An arginine on a short helical turn, right beside a glutamate and close to a patch of exposed phenylalanines, marked the site on this target, a bacterial cold shock domain-containing protein. The binder was an antibody Fv. All structures and effects on binding described here came from computational prediction, not from laboratory measurement.

Target sequence: MQGTIQSIRAERGFGFIRDSEGGDVFFHRSALANPDTFNTLEVGMVVEFEPESGPKGARAAKITVIP

Starting design: VH: QVQLPESGPRLVKPSETLSLTCSVSGESISNGTAYWTWIRQHPGKGLEWIGNILASGITFYSPSLKTRLTISIDTSKNQFYLRLNSATAADTAVYYCARVSEQFKPETDHFEVSHVWGQGTTVTVSS VL: DIVMTQSPLSLPVTPGEPASISCRSSQSLNEKYGFVLIDWYLQKPGQSPQLLIYLISNRASGVPDRFSGSGSGTYFTLKISRVEAEDVGVYYCMQDYELPPTFGQGTKVEIK

Computed backbone of the complex, before any changes:
């Protein structure tokens, strides 16, 4: 699934992806295949991700930046 | 116990570089979940977040300070550093370093958050 | 930047009575994924700030249960159910909703 980085919270290590339906999808840096990828993320970047069910709702896994 | 004493010159002249060291004891600075953080407290204006650094060397900066700001880390000395170029009187503050740690539990999506702060060091920017 | 405005700025208290501090944001801080991104700090006299409450309502380790946080949208509250003498100091709210995190101007709590 594709989405756009909506927000990033550096002090907490998480952010939100805006999906194609306008929803916000939670992600934590621990869900990234490469933790260093979190520090390259900027608001507005397009990403590929796997949606999954978390305890509090939809969250993202396996996030990859699309060049 | 983890301790984070701040050190550096207490008086800085305008236009010069403000430089501080945070010396970490009781824990390796290489522990991978901590954000090694600088915060300052202005006289009469309260607290301002400056930025942080991970053990990997990756940084996040306050947008208002970013053009003058460098935060760096030396894991061999167990220290991290603040450099703020082109100091002005507005940079007069008490400067704190802090270990900001969070542990995310993916099974519950719960954060366990802990902070350790240094005691603070006063820096005055004056001619 | 999001502006956080605290009220009152000075709060004289009598030990044993409740106290309440509010914090208002310049824009709505809507819950995301069950999180409300507000923290509270206490700076006791002569000490560094310490974390009291994170993510609106979670007490940090060692924080007594007389402290509680609540709120949503633009309005957030820290409550102390029964003030004790060691609770004096300056209380700050902080938003962590977007970069940079920003603090309220502080509320000084002192014994009457």
């Amino acid at each position: 699934m594709q989405g756009t980085i909506q927000s990033i919270r550096a002090e907490r290590g998480f952010g939100f992806i805006r999906d194609s339906e306008g929803g916000d999808v939670f992600f934590h840096r621990s869900a990234l295949a490469n933790p260093d990828t979190f520090n390259t993320l900027e608001v507005g970047m397009v990403v590929e991700f796997e949606p999954e069910s978390g305890p509090k709702g939809a969250r993202a896994a396996k996030i990859t930046v699309i060049p | 116990q983890v301790q984070l004493p701040e050190s550096g010159p207490r008086l800085v002249k305008p236009s010069e570089t403000l430089s501080l060291t945070c010396s970490v004891s009781g824990e390796s600075i290489s522990n991978g979940t901590a954000y090694w953080t600088w915060i300052r407290q202005h006289p009469g204006k309260g607290l301002e977040w400056i930025g942080n650094i991970l053990a990997s060397g990756i940084t996040f900066y306050s947008p208002s300070l970013k053009t003058r700001l460098t935060i760096s880390i030396d894991t061999s000395k167990n220290q991290f550093y603040l450099r703020l170029n082109s100091a002005t009187a507005a940079d007069t503050a008490v400067y704190y370093c802090a270990r900001v740690s969070e542990q995310f539990k993916p099974e519950t999506d719960h954060f366990e958050v802990s902070h350790v702060w240094g005691q603070g060091t006063t820096v005055t920017v004056s001619s | 930047d999001i502006v956080m405005t605290q009220s009152p700025l000075s709060l004289p208290v009598t030990p044993g009575e409740p106290a309440s501090i509010s914090c208002r944001s310049s824009q709505s801080l809507n819950e995301k994924y069950g999180f409300v991104l507000i923290d509270w700090y206490l700076q006791k006299p002569g000490q560094s700030p310490q974390l009291l409450i994170y993510l609106i309502s979670n007490r940090a380790s060692g924080v007594p249960d007389r402290f509680s946080g609540s709120g949503s949208g633009t309005y957030f509250t820290l409550k102390i159910s029964r003030v004790e003498a060691e609770d004096v100091g300056v209380y700050y709210c902080m938003q962590d909703y977007e970069l940079p995190p920003t603090f309220g101007q502080g509320t000084k709590v002192e014994i009457k």

Binder residues are labelled heavy or light and numbered sequentially along each chain; unlabelled residues belong to the target. At the start, that arginine, R12, formed salt bridges with light D39 and light D96. Aromatic side chains from CDR-H3 and CDR-L1 covered F14, F16 and F26, while heavy D109 paired with R59. Each mutant was built on and compared with the baseline, the best design up to that point.

Heavy E102D with light Y33K made the modelled interface deteriorate. No reliable pose emerged. Heavy E102 had rested against R12, while light Y33 had packed on F16, F26, K56 and G57. Trading that ring for a positive charge near K56 was a plausible cause, though the changes were not separated.

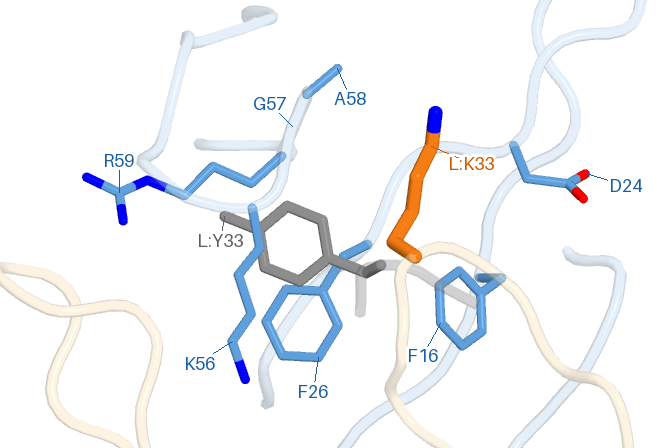
Light Y33K near F16, F26, K56 and G57, with the old side chain in gray, the new one in orange and target residues in blue. Dashes in these pictures mark polar contacts in a single prediction; the description keeps to bonds found in a majority of the models.

With heavy G32D and heavy E102N, the modelled interface improved greatly, and this mutant became the baseline. In CDR-H1, heavy D32 kept the glycine's backbone hydrogen bond to R29. In CDR-H3, heavy N102 hydrogen-bonded to the E11 backbone, where the glutamate had packed on R12. A neutral amide may suit a spot beside acidic E11, but neither change was tested alone. Elsewhere, heavy N52 bonded to E11, and light E31 replaced light D96 as the salt-bridge partner of R9.

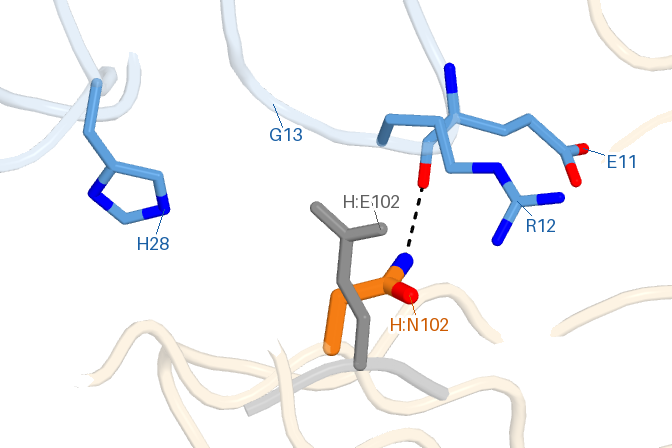
Heavy E102N beside E11, R12 and G13.

The modelled interface deteriorated under light E31Y and light G34F, both in CDR-L1. Light Y31 still lay on F14 and F16 but could not keep the salt bridge to R9. Light F34 reached K56, where the glycine had made no lasting contact, yet this apparently did not compensate.

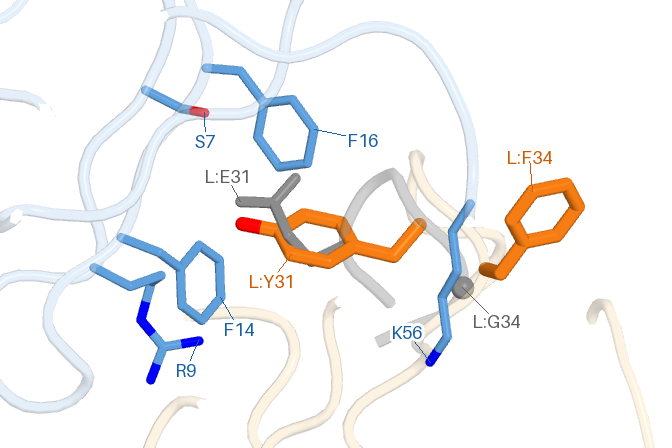
Light E31Y and light G34F with R9, F14, F16 and K56.

Light Y97R, in CDR-L3, caused the modelled interface to deteriorate. The tyrosine had packed on R9 and hydrogen-bonded to it through both backbone and side chain. The arginine instead lay on F16 and formed a salt bridge with D24, and the pose shifted. A positive side chain was probably a poor neighbour for R9.

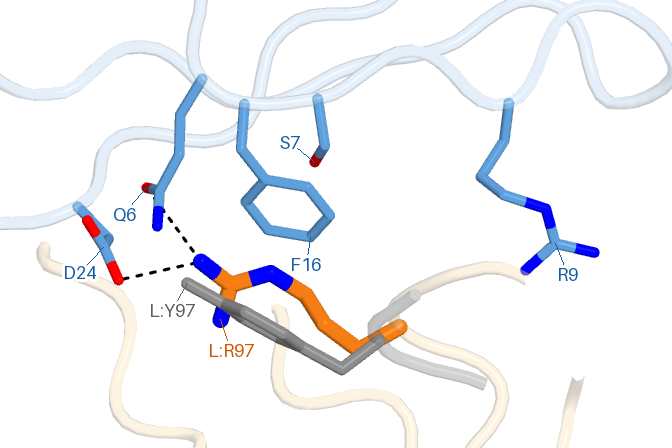
Light Y97R with R9, F16 and D24, the old binder overlaid on the new pose.

Light N30E, light D96S and light Y97L together improved the modelled interface and were all carried forward. Light D96 had paired with R12 but also sat close to the like charge of E11; the serine hydrogen-bonded to R12 and presumably relieved that repulsion. Light L97 kept the packing and backbone bond to R9, giving up the side-chain bond. Light position 30 had no steady target contact before or after. The gain could not be assigned to any one change.

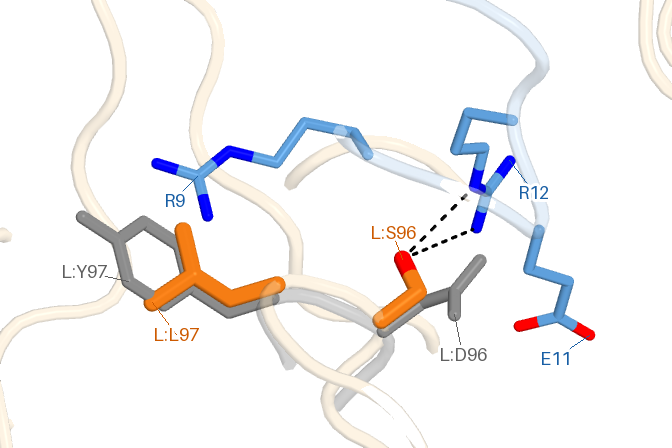
Light D96S and light Y97L beside R9, E11 and R12.

Light E31Y alone made the modelled interface deteriorate sharply. Like the glutamate, the tyrosine hydrogen-bonded to S7 and covered F14 and F16, but it merely packed on R9 in place of the salt bridge. Heavy N102 also lost hold of R12. The charge pairing with R9 seemed to matter more than added ring surface.

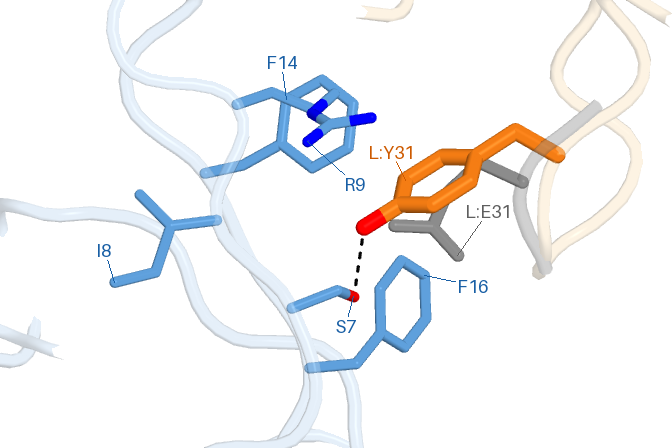
Light E31Y among S7, R9, F14 and F16.

Combining heavy F111I with light E31Y brought a large deterioration of the modelled interface. Heavy I111, in CDR-H3, kept the phenylalanine's contacts with F14 and F26 but no longer reached H28. Light Y31 again lacked the R9 salt bridge. Since that change had been so costly alone, this mutant revealed little about the isoleucine.

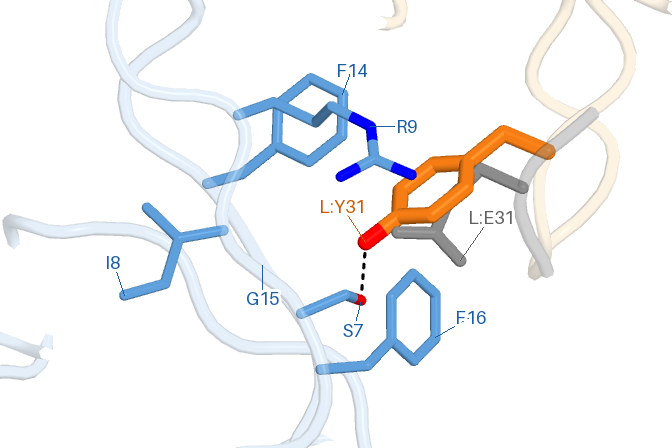
Light E31Y with S7, R9, F14, G15 and F16.

When light E31Y and light G34F were applied to this later baseline, the modelled interface deteriorated severely. No dependable pose remained from which to read new contacts. The pair removed the acid that had engaged S7 and R9, and may also have cost CDR-L1 flexibility by replacing a glycine.

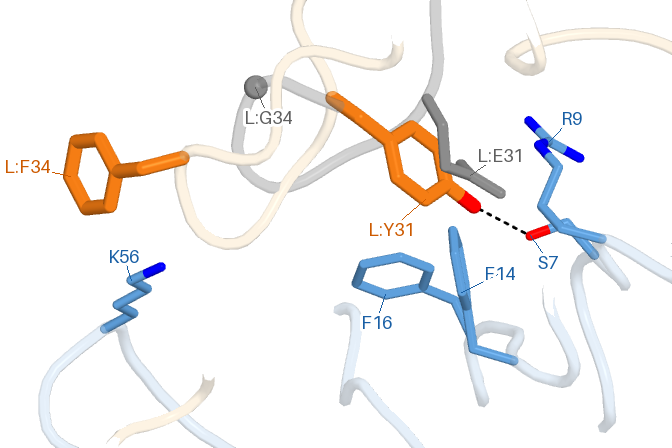
Light E31Y and light G34F near S7, R9, F14, F16 and K56.

The modelled interface deteriorated with heavy D109G. This CDR-H3 aspartate had packed along G54, P55 and K56, hydrogen-bonded to the K56 backbone and formed a salt bridge with R59. Glycine only grazed P55 and K56, leaving this basic edge without its acidic partner, the likely reason for the loss.

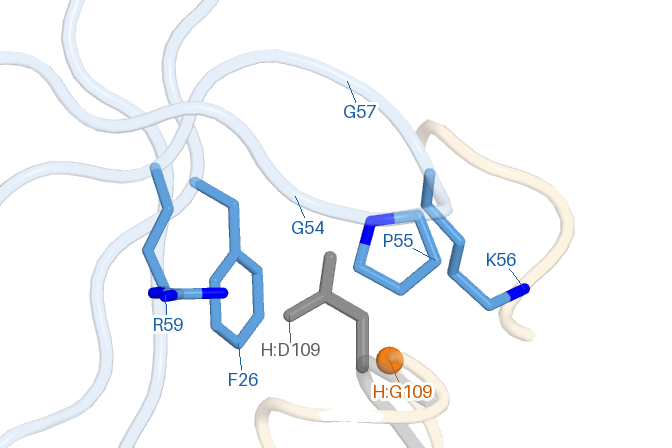
Heavy D109G beside G54, P55, K56 and R59.

Heavy V100N, light E31Y and light Y33K led to a steep deterioration of the modelled interface. The pose could not be predicted with confidence. Heavy V100 had made no consistent target contact, but light E31 had held R9, and light Y33 had covered F16 and F26 while bonding to the backbones of D24 and A58. The individual costs could not be told apart.

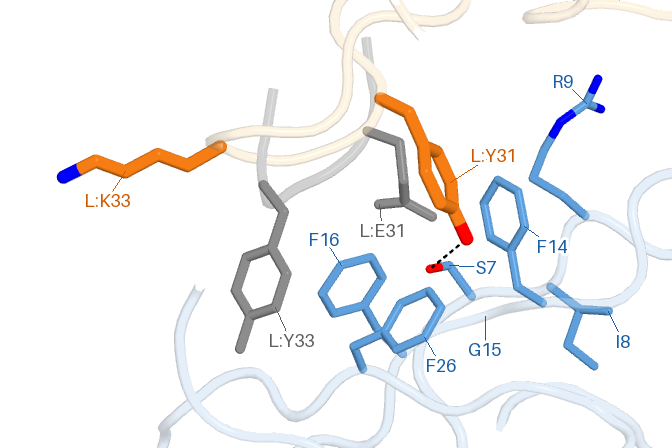
Light E31Y and light Y33K with S7, R9, F14, F16 and F26.

With heavy N102D and light F35I, the modelled interface deteriorated. Heavy D102 formed a salt bridge with R12 but lost the asparagine's bond to the E11 backbone. Light F35, in CDR-L1, had spanned F14, F16 and F26, whereas isoleucine missed F16. Either an acid near E11 or thinner cover of the aromatic patch could have been responsible.

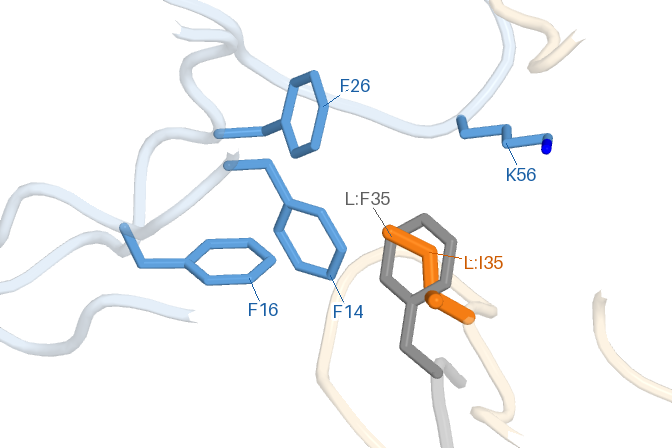
Light F35I against F14, F16 and F26.

Heavy N102D, light E31Y and light K32G made the modelled interface deteriorate markedly. Heavy D102 again exchanged the E11 backbone bond for a salt bridge to R12, and light Y31 again left R9 without its charge partner. Light K32 had packed on F16 and D24, while glycine scarcely met F16. Removing the lysine's positive charge from near R18 did not rescue the combination.

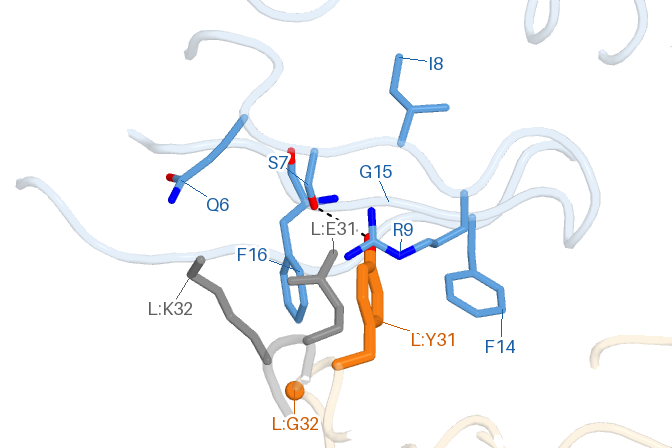
Light E31Y and light K32G with S7, R9, F14 and F16.

Heavy F111I by itself improved the modelled interface and entered the baseline. The phenylalanine had touched F14, F26 and H28, but the isoleucine packed only on F14, while nearby heavy V113 came to rest on R12. The smaller side chain may have let CDR-H3 settle more comfortably, although the contacts alone did not explain the gain.

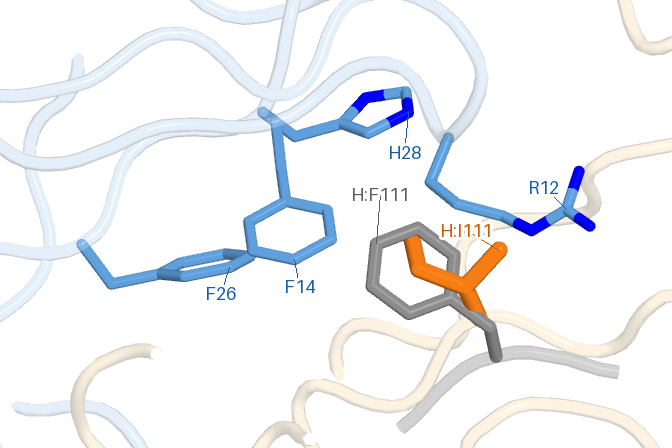
Heavy F111I with R12, F14, F26 and H28.

Heavy P106Y left the modelled interface essentially unchanged, so the baseline kept its proline. Both residues at this CDR-H3 position hydrogen-bonded to R59 through the backbone. The tyrosine also packed on R59, to no evident benefit, suggesting that the main chain did the useful work.

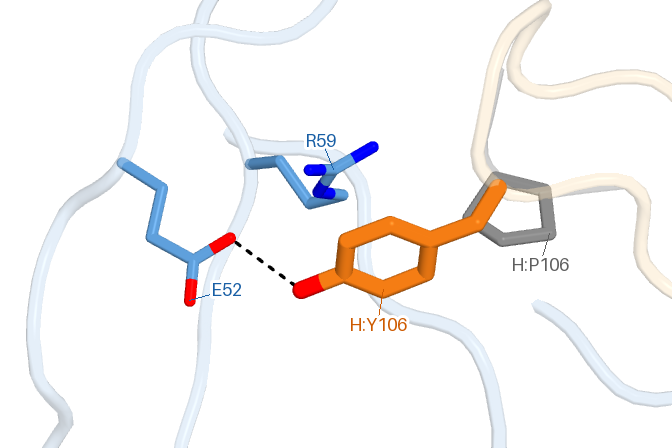
Heavy P106Y near E52 and R59.

The modelled interface deteriorated greatly with heavy I58R, light K32G and light F35N. In CDR-H2, heavy R58 stayed on N39 and bonded to its backbone but lost the isoleucine's contact with D36. Light G32 gave up D24 and hardly reached F16, and light N35 retained F14 but not F16 or F26. Uncovering the phenylalanines was a likely cause, though none of these changes was isolated.

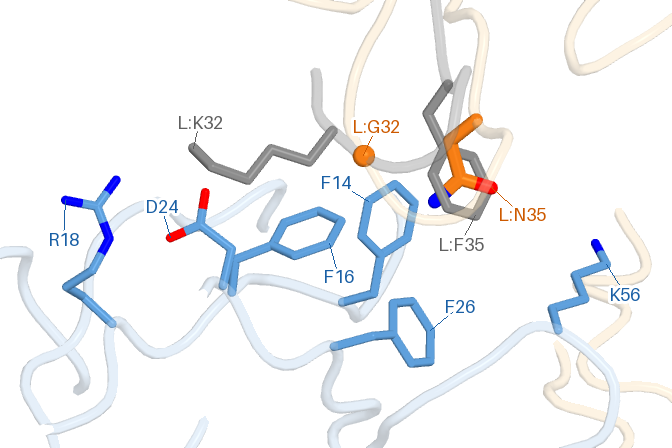
Light F35N and light K32G with F14, F16, D24 and F26.

The best design overall carried heavy G32D, E102N and F111I with light N30E, D96S and Y97L. Its modelled interface was confidently predicted and greatly improved over the start.

Final design: VH: QVQLPESGPRLVKPSETLSLTCSVSGESISNDTAYWTWIRQHPGKGLEWIGNILASGITFYSPSLKTRLTISIDTSKNQFYLRLNSATAADTAVYYCARVSNQFKPETDHIEVSHVWGQGTTVTVSS VL: DIVMTQSPLSLPVTPGEPASISCRSSQSLEEKYGFVLIDWYLQKPGQSPQLLIYLISNRASGVPDRFSGSGSGTYFTLKISRVEAEDVGVYYCMQSLELPPTFGQGTKVEIK

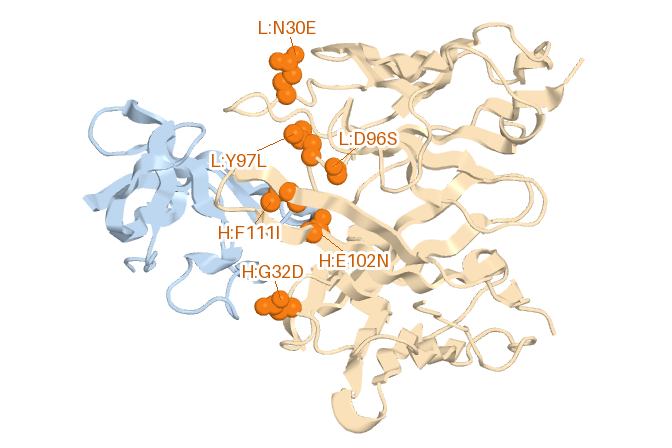
The final complex, with the target in pale blue, the binder in pale orange and side chains that differ from the start as orange spheres.

Overall, the predictions favored acids facing R9 and R59, supplied by light E31 and heavy D109, each supported by a single-change mutant. Around E11 and R12 they favored neutral polar side chains at heavy 102 and light 96, with light D39 remaining as the salt-bridge partner of R12. Over F14, F16 and F26, the best designs kept the rings of light Y33 and light F35, although those positions, like heavy 102 and light 96, were only changed alongside others. Isoleucine was preferred to phenylalanine at heavy 111, leucine served against R9 at light 97, and heavy 106 accepted proline or tyrosine. The models argued against tyrosine at light 31, arginine at light 97 and glycine at heavy 109, and more tentatively against acids crowding E11 or small or polar replacements for the rings covering the aromatic patch.